Engineer: What surface does this minibinder cover on its target, a DsbA family protein from Actinomycetota?

Analyst: A helical patch where proline, tryptophan and leucine lie among glutamates, with arginines at one edge. The binder's second and third helices rest against it. Every structure and outcome here comes from a computational prediction rather than a measurement.

Engineer: The target sequence is: MPADELTSAQIRPVGADDHVRGDHGQVVVMYADLACPRCAVEALRLRDAGARVAFRHFALKTKHPRSVALACAAEAAGRQGAFWAFHDAIYEDQGHLDDPHLWERCGRLGLDLERFEADRRGEDVLERVRRDTREGMRAGVTGTPAVKRPSVD

The starting binder, our first incumbent, is: MTERERFERYLKAREQALRDRGIPEKQIKAILRLLARAFEEDPQSERAQALYRLIEMRLRRARQ

Predicted structure:
């Protein structure tokens, strides 16, 4: 049986806490790794289609060494209202994921660099990244990207 | 010349060079404050080294 089709009802509903963009269709939840090139392709395809997408982290440092750091950086950018802009800037250039290039992106996006540095090191952003990843694993995510439909009632 | 005096001269020169590249003053100040803090903690830290690289990148980016 195709387990992925039957497990989409097991994920947490999309709520006000989620990063959501787009306006076409029912919302889908994407569990993704900012260090994953296949995630880059899928995320930008969904953006270009205008699809209504909630992004959740699936960051395993054993798969990509920068995954957790990038996820925390994206949350820090989100605290300044730029989650999606930073997310897209990461996926559009998967060859430059080190801290100097993250800071260059912050400059391009007009973000407060000192806030970004403080916030991406915060325990609360790390816990959100870990929570999303645990939820993905419980929902059967074994690789990224994984696109799932949340429960509808 | 002491290591601290060398660092302070470096900061002064880099502040002006970044300004000449048209980098906004708020960004310049944030970069240099982060670097000064990292230098005070450990001049050889990975963080200090990454901040030196950021400055080099901003000075090398396309000559427009």
């Amino acid at each position: 049986m195709p387990a992925d089709e039957l497990t989409s009802a097991q994920i947490r509903p999309v709520g006000a806490d989620d990063h959501v963009r787009g306006d076409h269709g029912q919302v889908v939840v994407m569990y993704a790794d900012l260090a994953c090139p296949r995630c880059a392709v899928e995320a930008l395809r969904l953006r270009d289609a205008g699809a209504r997408v909630a992004f959740r982290h699936f960051a395993l440092k054993t798969k990509h060494p920068r995954s957790v750091a990038l996820a925390c950086a994206a949350e820090a950018a989100g605290r300044q209202g730029a989650f999606w802009a930073f997310h897209d800037a990461i996926y559009e250039d998967q060859g430059h994921l080190d801290d100097p290039h993250l800071w260059e992106r912050c400059g391009r996006l007009g973000l407060d660099l000192e806030r970004f540095e403080a916030d991406r090191r915060g325990e609360d952003v790390l816990e959100r990244v870990r929570r999303d990843t645990r939820e993905g694993m419980r929902a059967g995510v074994t690789g990224t990207p994984a696109v799932k439909r949340p429960s509808v009632d | 010349m002491t290591e601290r005096e060398r660092f302070e001269r470096y900061l002064k020169a880099r502040e002006q060079a970044l300004r000449d590249r048209g980098i906004p003053e708020k960004q310049i100040k944030a970069i240099l404050r982060l670097l000064a803090r990292a230098f005070e903690e450990d001049p050889q830290s990975e963080r200090a080294q990454a901040l030196y690289r950021l400055i080099e990148m901003r000075l090398r980016r396309a000559r427009q």

Each round is compared with the incumbent, the best design so far. What does M57E, in the binder's third helix, do?

Analyst: It gives a large predicted loss. M57 lies against the target's P100, H101 and E104, whereas the glutamate variant has no reliable placement. Plausibly it gives up nonpolar contact and brings a negative charge near E104.

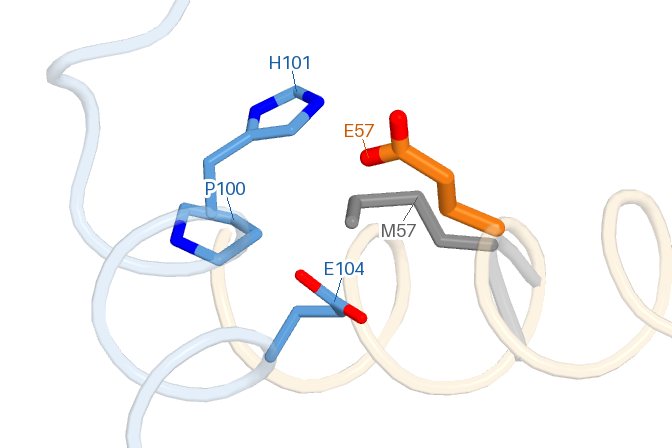
M57E overlaid on the earlier pose by target P100, H101 and E104, with the old side chain gray, the new one orange and target residues blue. Dashes in these pictures mark polar contacts in a single prediction; the discussion ignores those that don't recur across predictions.

Engineer: And M57A at the same position?

Analyst: That also ranks far worse, with no dependable pose. Alanine adds no charge, so repulsion cannot be the whole story. I infer that methionine's long nonpolar reach toward target P100 and H101 matters.

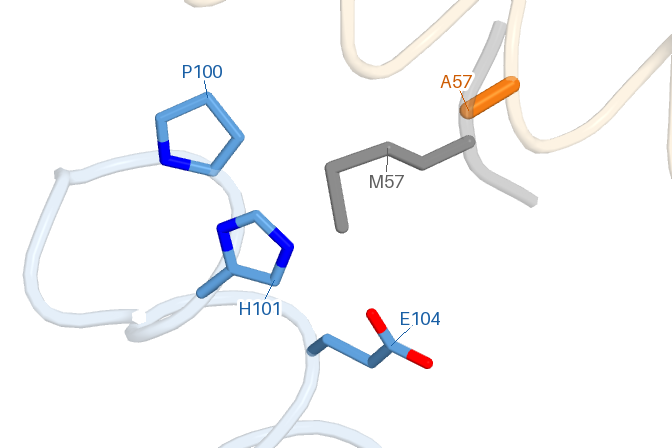
M57A with target P100, H101 and E104.

Engineer: What about I31H, in the second helix?

Analyst: It is expected to reduce affinity sharply. I31 only grazes target L113, and with histidine the docking becomes uncertain. So light a contact explains little, though a polar ring might disturb the binder's own packing.

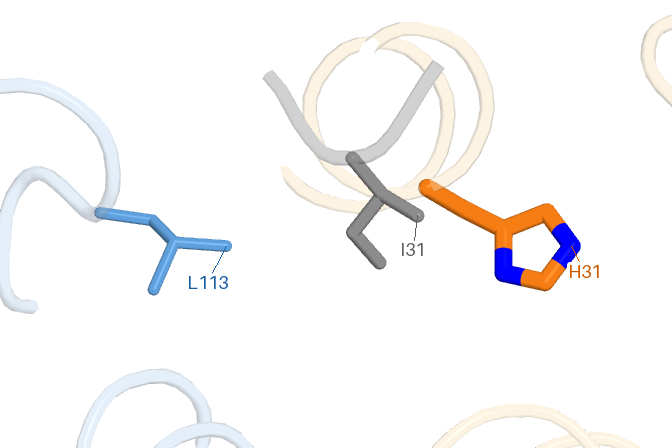
I31H superimposed on the earlier pose near target L113.

Engineer: How does R47K, in the third helix, fare?

Analyst: It ranks worse. R47 forms a salt bridge with target E117 but sits near the target's positive R120 and R121. Lysine keeps the bridge and stays close to R121. The contacts don't explain why it falls below arginine.

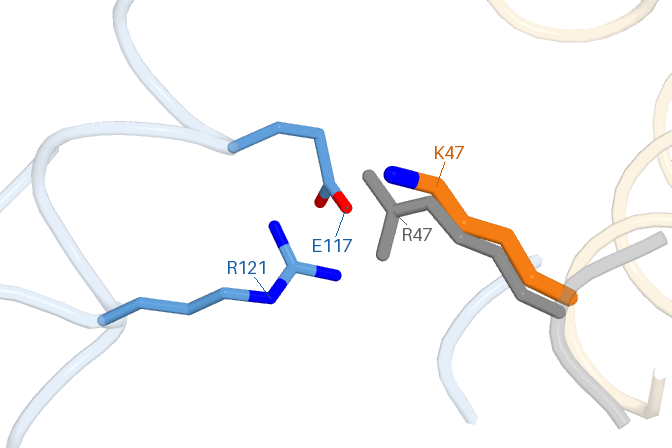
R47K with target E117 and R121.

Engineer: What happens with A50P, also in the third helix?

Analyst: The predicted loss is large. A50 nestles against target P100 and W103, while the proline variant finds no convincing pose. Proline lacks the backbone NH that helices use for hydrogen bonding, so it may distort this one at the interface.

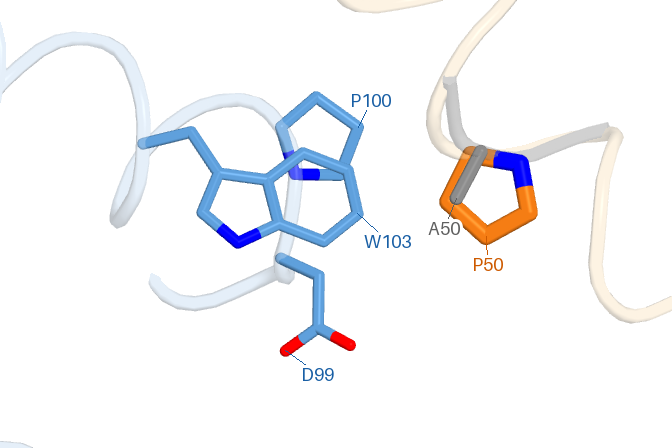
A50P overlaid on the earlier pose by target D99, P100 and W103.

Engineer: And A50G+L54M together in that helix?

Analyst: The ranking is essentially unchanged, so the starting design stays. Glycine only brushes target P100 and W103, where alanine packed, and methionine keeps leucine's contacts with both. The binder's R53 gains a salt bridge to target D98. The substitutions could be individually neutral or could offset each other.

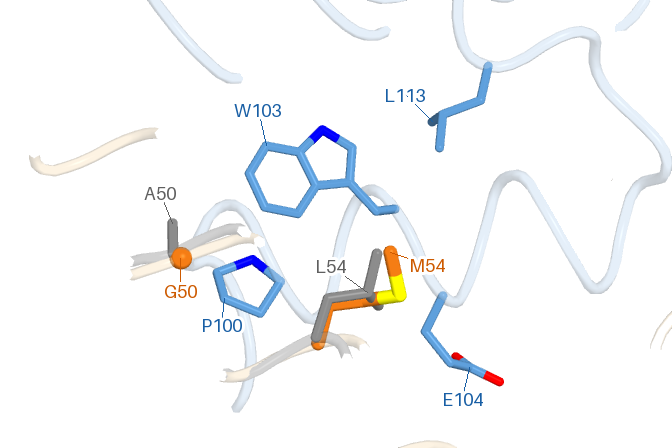
A50G+L54M with target P100, W103, E104 and L113.

Engineer: What does I31F do?

Analyst: The variant is predicted to bind much more weakly. Isoleucine's faint touch on target L113 gives way to an unresolved interface. Since phenylalanine is nonpolar and fares like histidine, ring shape or bulk seems a likelier problem than polarity.

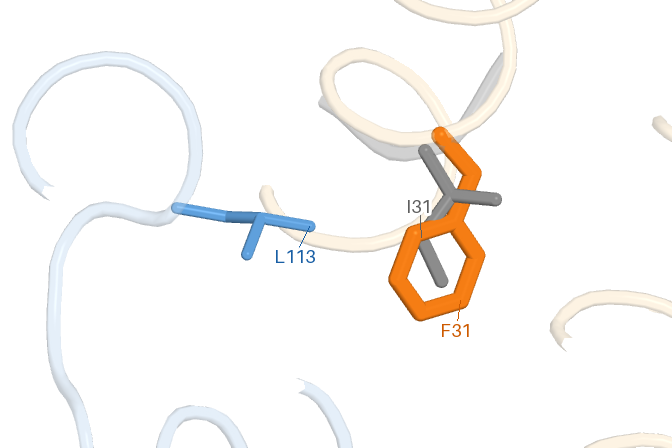
I31F with target L113.

Engineer: How about R47Q?

Analyst: It ranks better and becomes the incumbent. Glutamine gives up the salt bridge to target E117, but hydrogen bonds to both E117 and R121 and packs against W103. A neutral amide can donate and accept hydrogen bonds, which probably suits this mixed-charge spot better than arginine or lysine does.

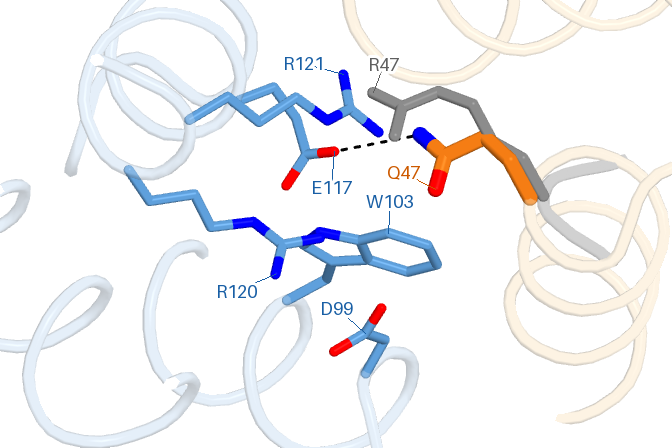
R47Q with target D99, W103, E117, R120 and R121.

Engineer: On that design, what comes of I23L+A50G?

Analyst: The pair gives a predicted gain, so both substitutions join R47Q in the incumbent. Binder position 23, in a loop, has no lasting target contact with either side chain. G50 only skims target P100 and W103, while the binder's L54 now also reaches target E104. Removing alanine's methyl may let the helix settle differently, but neither substitution appears alone, so the credit cannot be assigned.

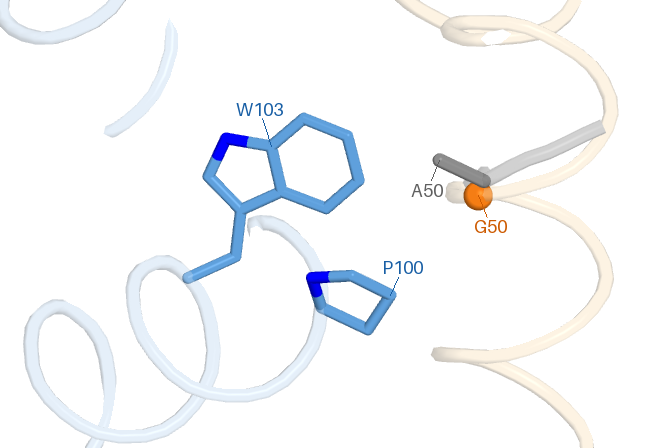
A50G with target P100 and W103.

Engineer: What does M57E do in this background?

Analyst: It again ranks far worse. Methionine's packing on target P100, H101 and E104 is replaced by no trustworthy pose, so the carried substitutions apparently cannot compensate.

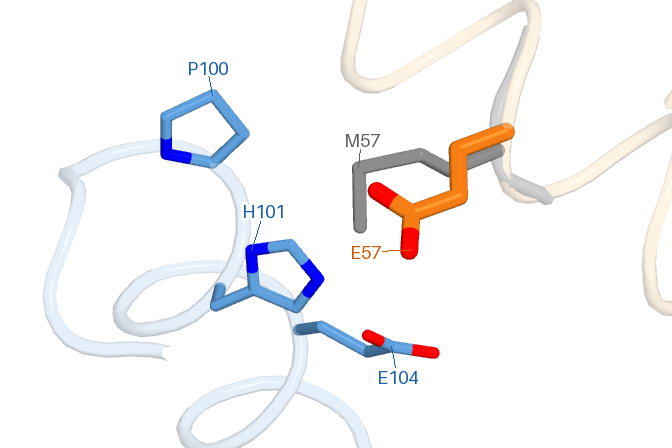
M57E superimposed on the earlier pose by target P100, H101 and E104.

Engineer: And L51F, in the third helix?

Analyst: Predicted affinity stays about level, and L51 is retained. Leucine rests on target W103; phenylalanine keeps that contact and extends to E117. There seems to be room for a ring, but the added contact brings no evident benefit.

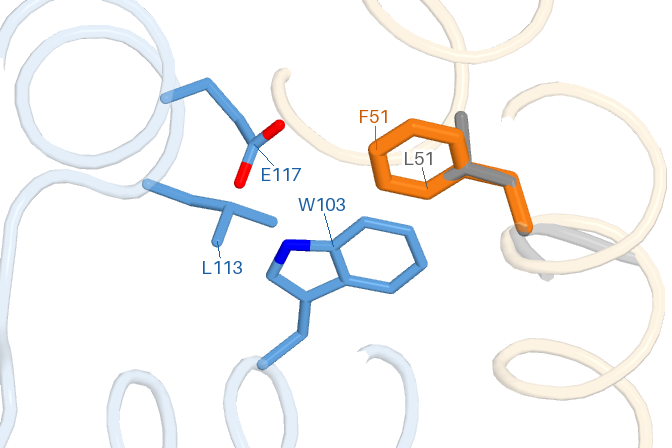
L51F with target W103, L113 and E117.

Engineer: What about I55V+M57E, both in that helix?

Analyst: Together they are expected to reduce affinity greatly. The binder's I55 has no persistent target contact, M57 covers the target patch around P100, and the variant cannot be placed with confidence. M57E alone does as much, so this says little about valine.

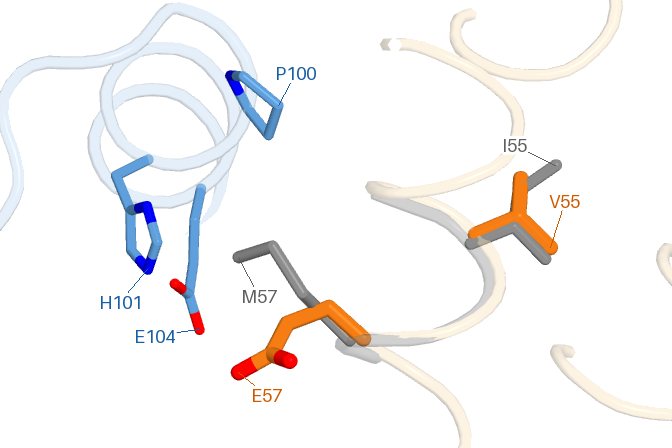
I55V+M57E overlaid on the earlier pose by target P100, H101 and E104.

Engineer: How does L54W fare?

Analyst: It ranks far below the incumbent. Leucine packs against target P100, W103 and E104; tryptophan keeps the first two and hydrogen bonds to E104. Elsewhere, the binder's I31 now presses on target L113, but its Q27 loses both packing and a backbone hydrogen bond with target G107. The bulky ring probably shifts the binder, giving up one anchor while making new contacts.

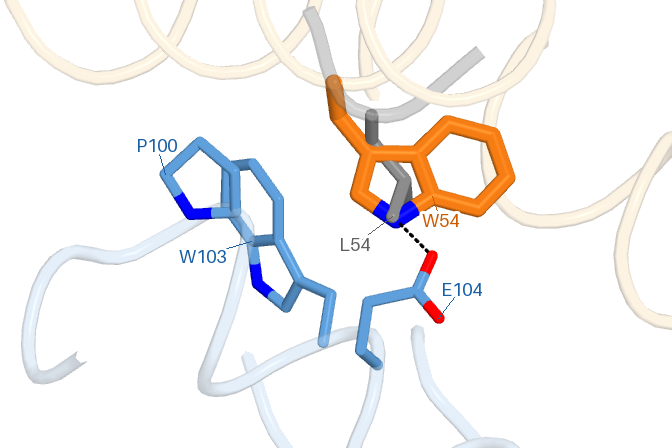
L54W with target P100, W103 and E104.

Engineer: And T2S+L54W?

Analyst: That is a large predicted loss too. Binder position 2, in the N-terminal loop, makes no steady target contact before or after. W54 repeats its contacts and the accompanying changes at binder I31 and Q27, and the binder's R53 also leaves target P100. Tryptophan alone is enough to account for the outcome.

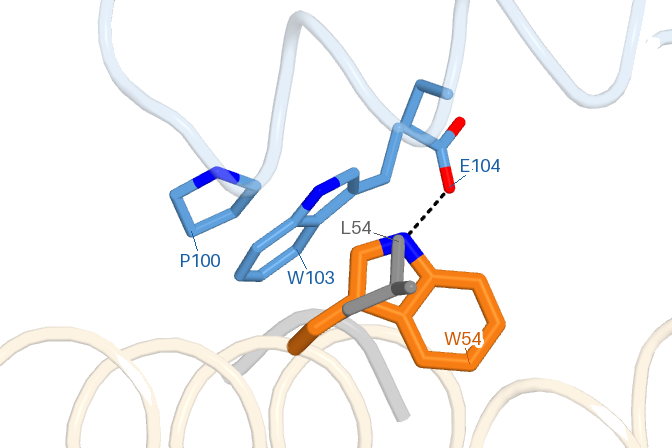
L54W with target P100, W103 and E104.

Engineer: What comes of L35A+M57E?

Analyst: This design is predicted to bind far more weakly. The binder's L35, in the second helix, has no regular contact with the target, while M57 rests on target P100, H101 and E104. No credible pose emerges, as with M57E alone, so any effect of L35A is masked.

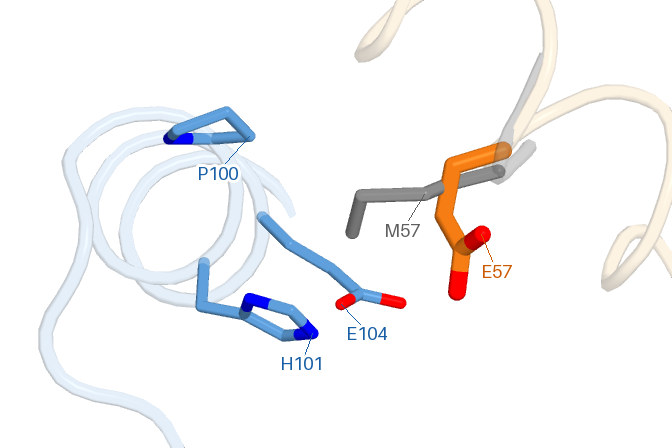
L35A+M57E superimposed on the earlier pose, showing position 57 by target P100, H101 and E104.

Engineer: What does G50T do?

Analyst: It ranks much worse. Glycine sits just within reach of target P100 and W103, and threonine leaves the binding mode uncertain. With alanine and glycine accommodated but proline and threonine disfavored, I infer a tight space that needs a very small residue.

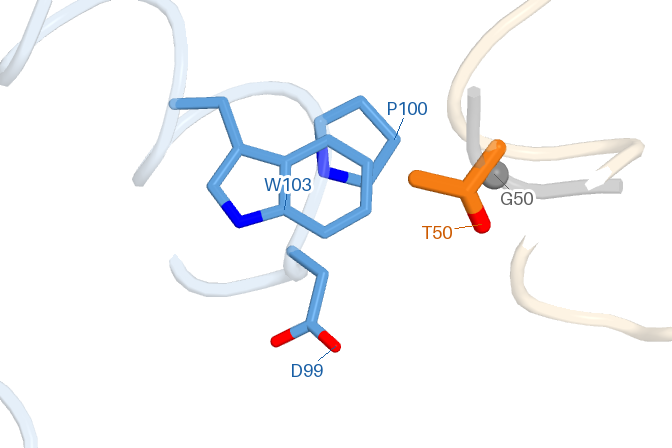
G50T with target D99, P100 and W103.

Engineer: And T2S by itself?

Analyst: The prediction hardly moves, and the incumbent stands. Neither threonine nor serine engages the target steadily, consistent with a conservative change away from the interface.

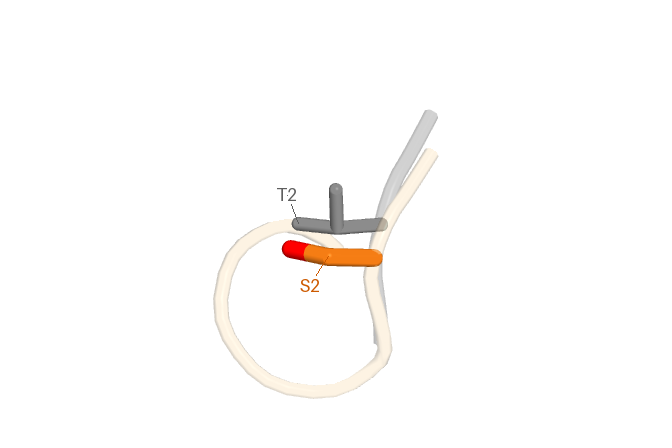
T2S, with no target residue near enough to be drawn.

Engineer: How about L54W+M57E?

Analyst: The combination is expected to reduce affinity steeply. L54 and M57 both pack on target P100 and E104, and replacing them leaves no well-defined complex. Each substitution is strongly disfavored alone, and there is no sign that one rescues the other.

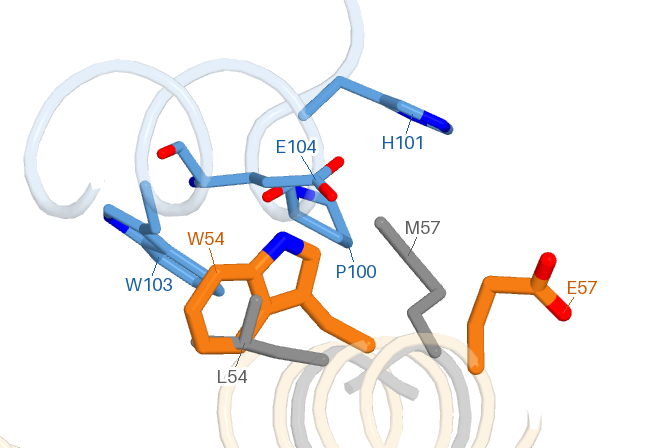
L54W+M57E overlaid on the earlier pose by target P100, H101, W103 and E104.

Engineer: What happens with A30L, in the second helix?

Analyst: A large predicted loss follows. A30 fits against target E114, and the leucine variant has no reliable docking. The larger side chain probably crowds a spot where the helix approaches the target closely.

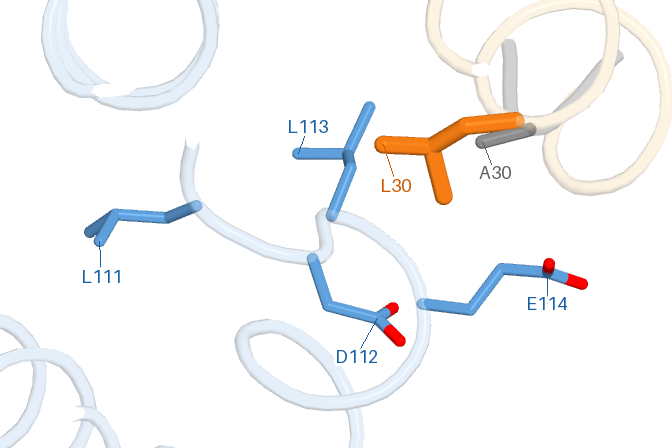
A30L superimposed on the earlier pose by target L111, D112, L113 and E114.

Engineer: Which design comes out best overall?

Analyst: The one carrying I23L+R47Q+A50G. It ranks far better than the start, and its predicted interface is confident. Its sequence is: MTERERFERYLKAREQALRDRGLPEKQIKAILRLLARAFEEDPQSEQAQGLYRLIEMRLRRARQ

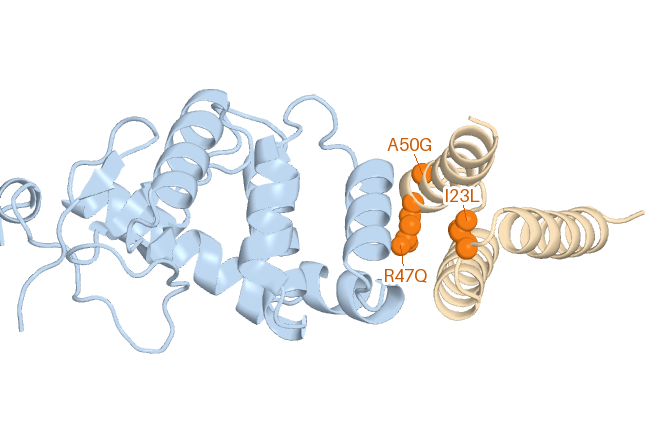
The whole final complex, with the target pale blue, the binder pale orange and side chains that differ from the start as orange spheres.

Engineer: So what does this target want from a binder?

Analyst: The predictions favor nonpolar side chains from the third helix over the target's P100 and W103: methionine at binder position 57, leucine at 54, and leucine or phenylalanine at 51. At 47 they favor neutral glutamine over a positive charge, and in the final model it keeps its hydrogen bond to target E117. Binder positions 30 and 50 appear to need very small residues.

The final model also has binder Q27 holding the backbone of target G107, binder R33 pairing with target E114, binder L34 lying across target L113, E114 and E117, and binder R53 resting on target P100. None of those positions is varied, so their preferences remain open.

On the binder, the predictions argue against glutamate or alanine at 57, tryptophan at 54, proline or threonine at 50, lysine at 47, leucine at 30, and histidine or phenylalanine at 31. They favor a close fit that keeps both helices seated over extra bulk, even when that bulk adds a contact.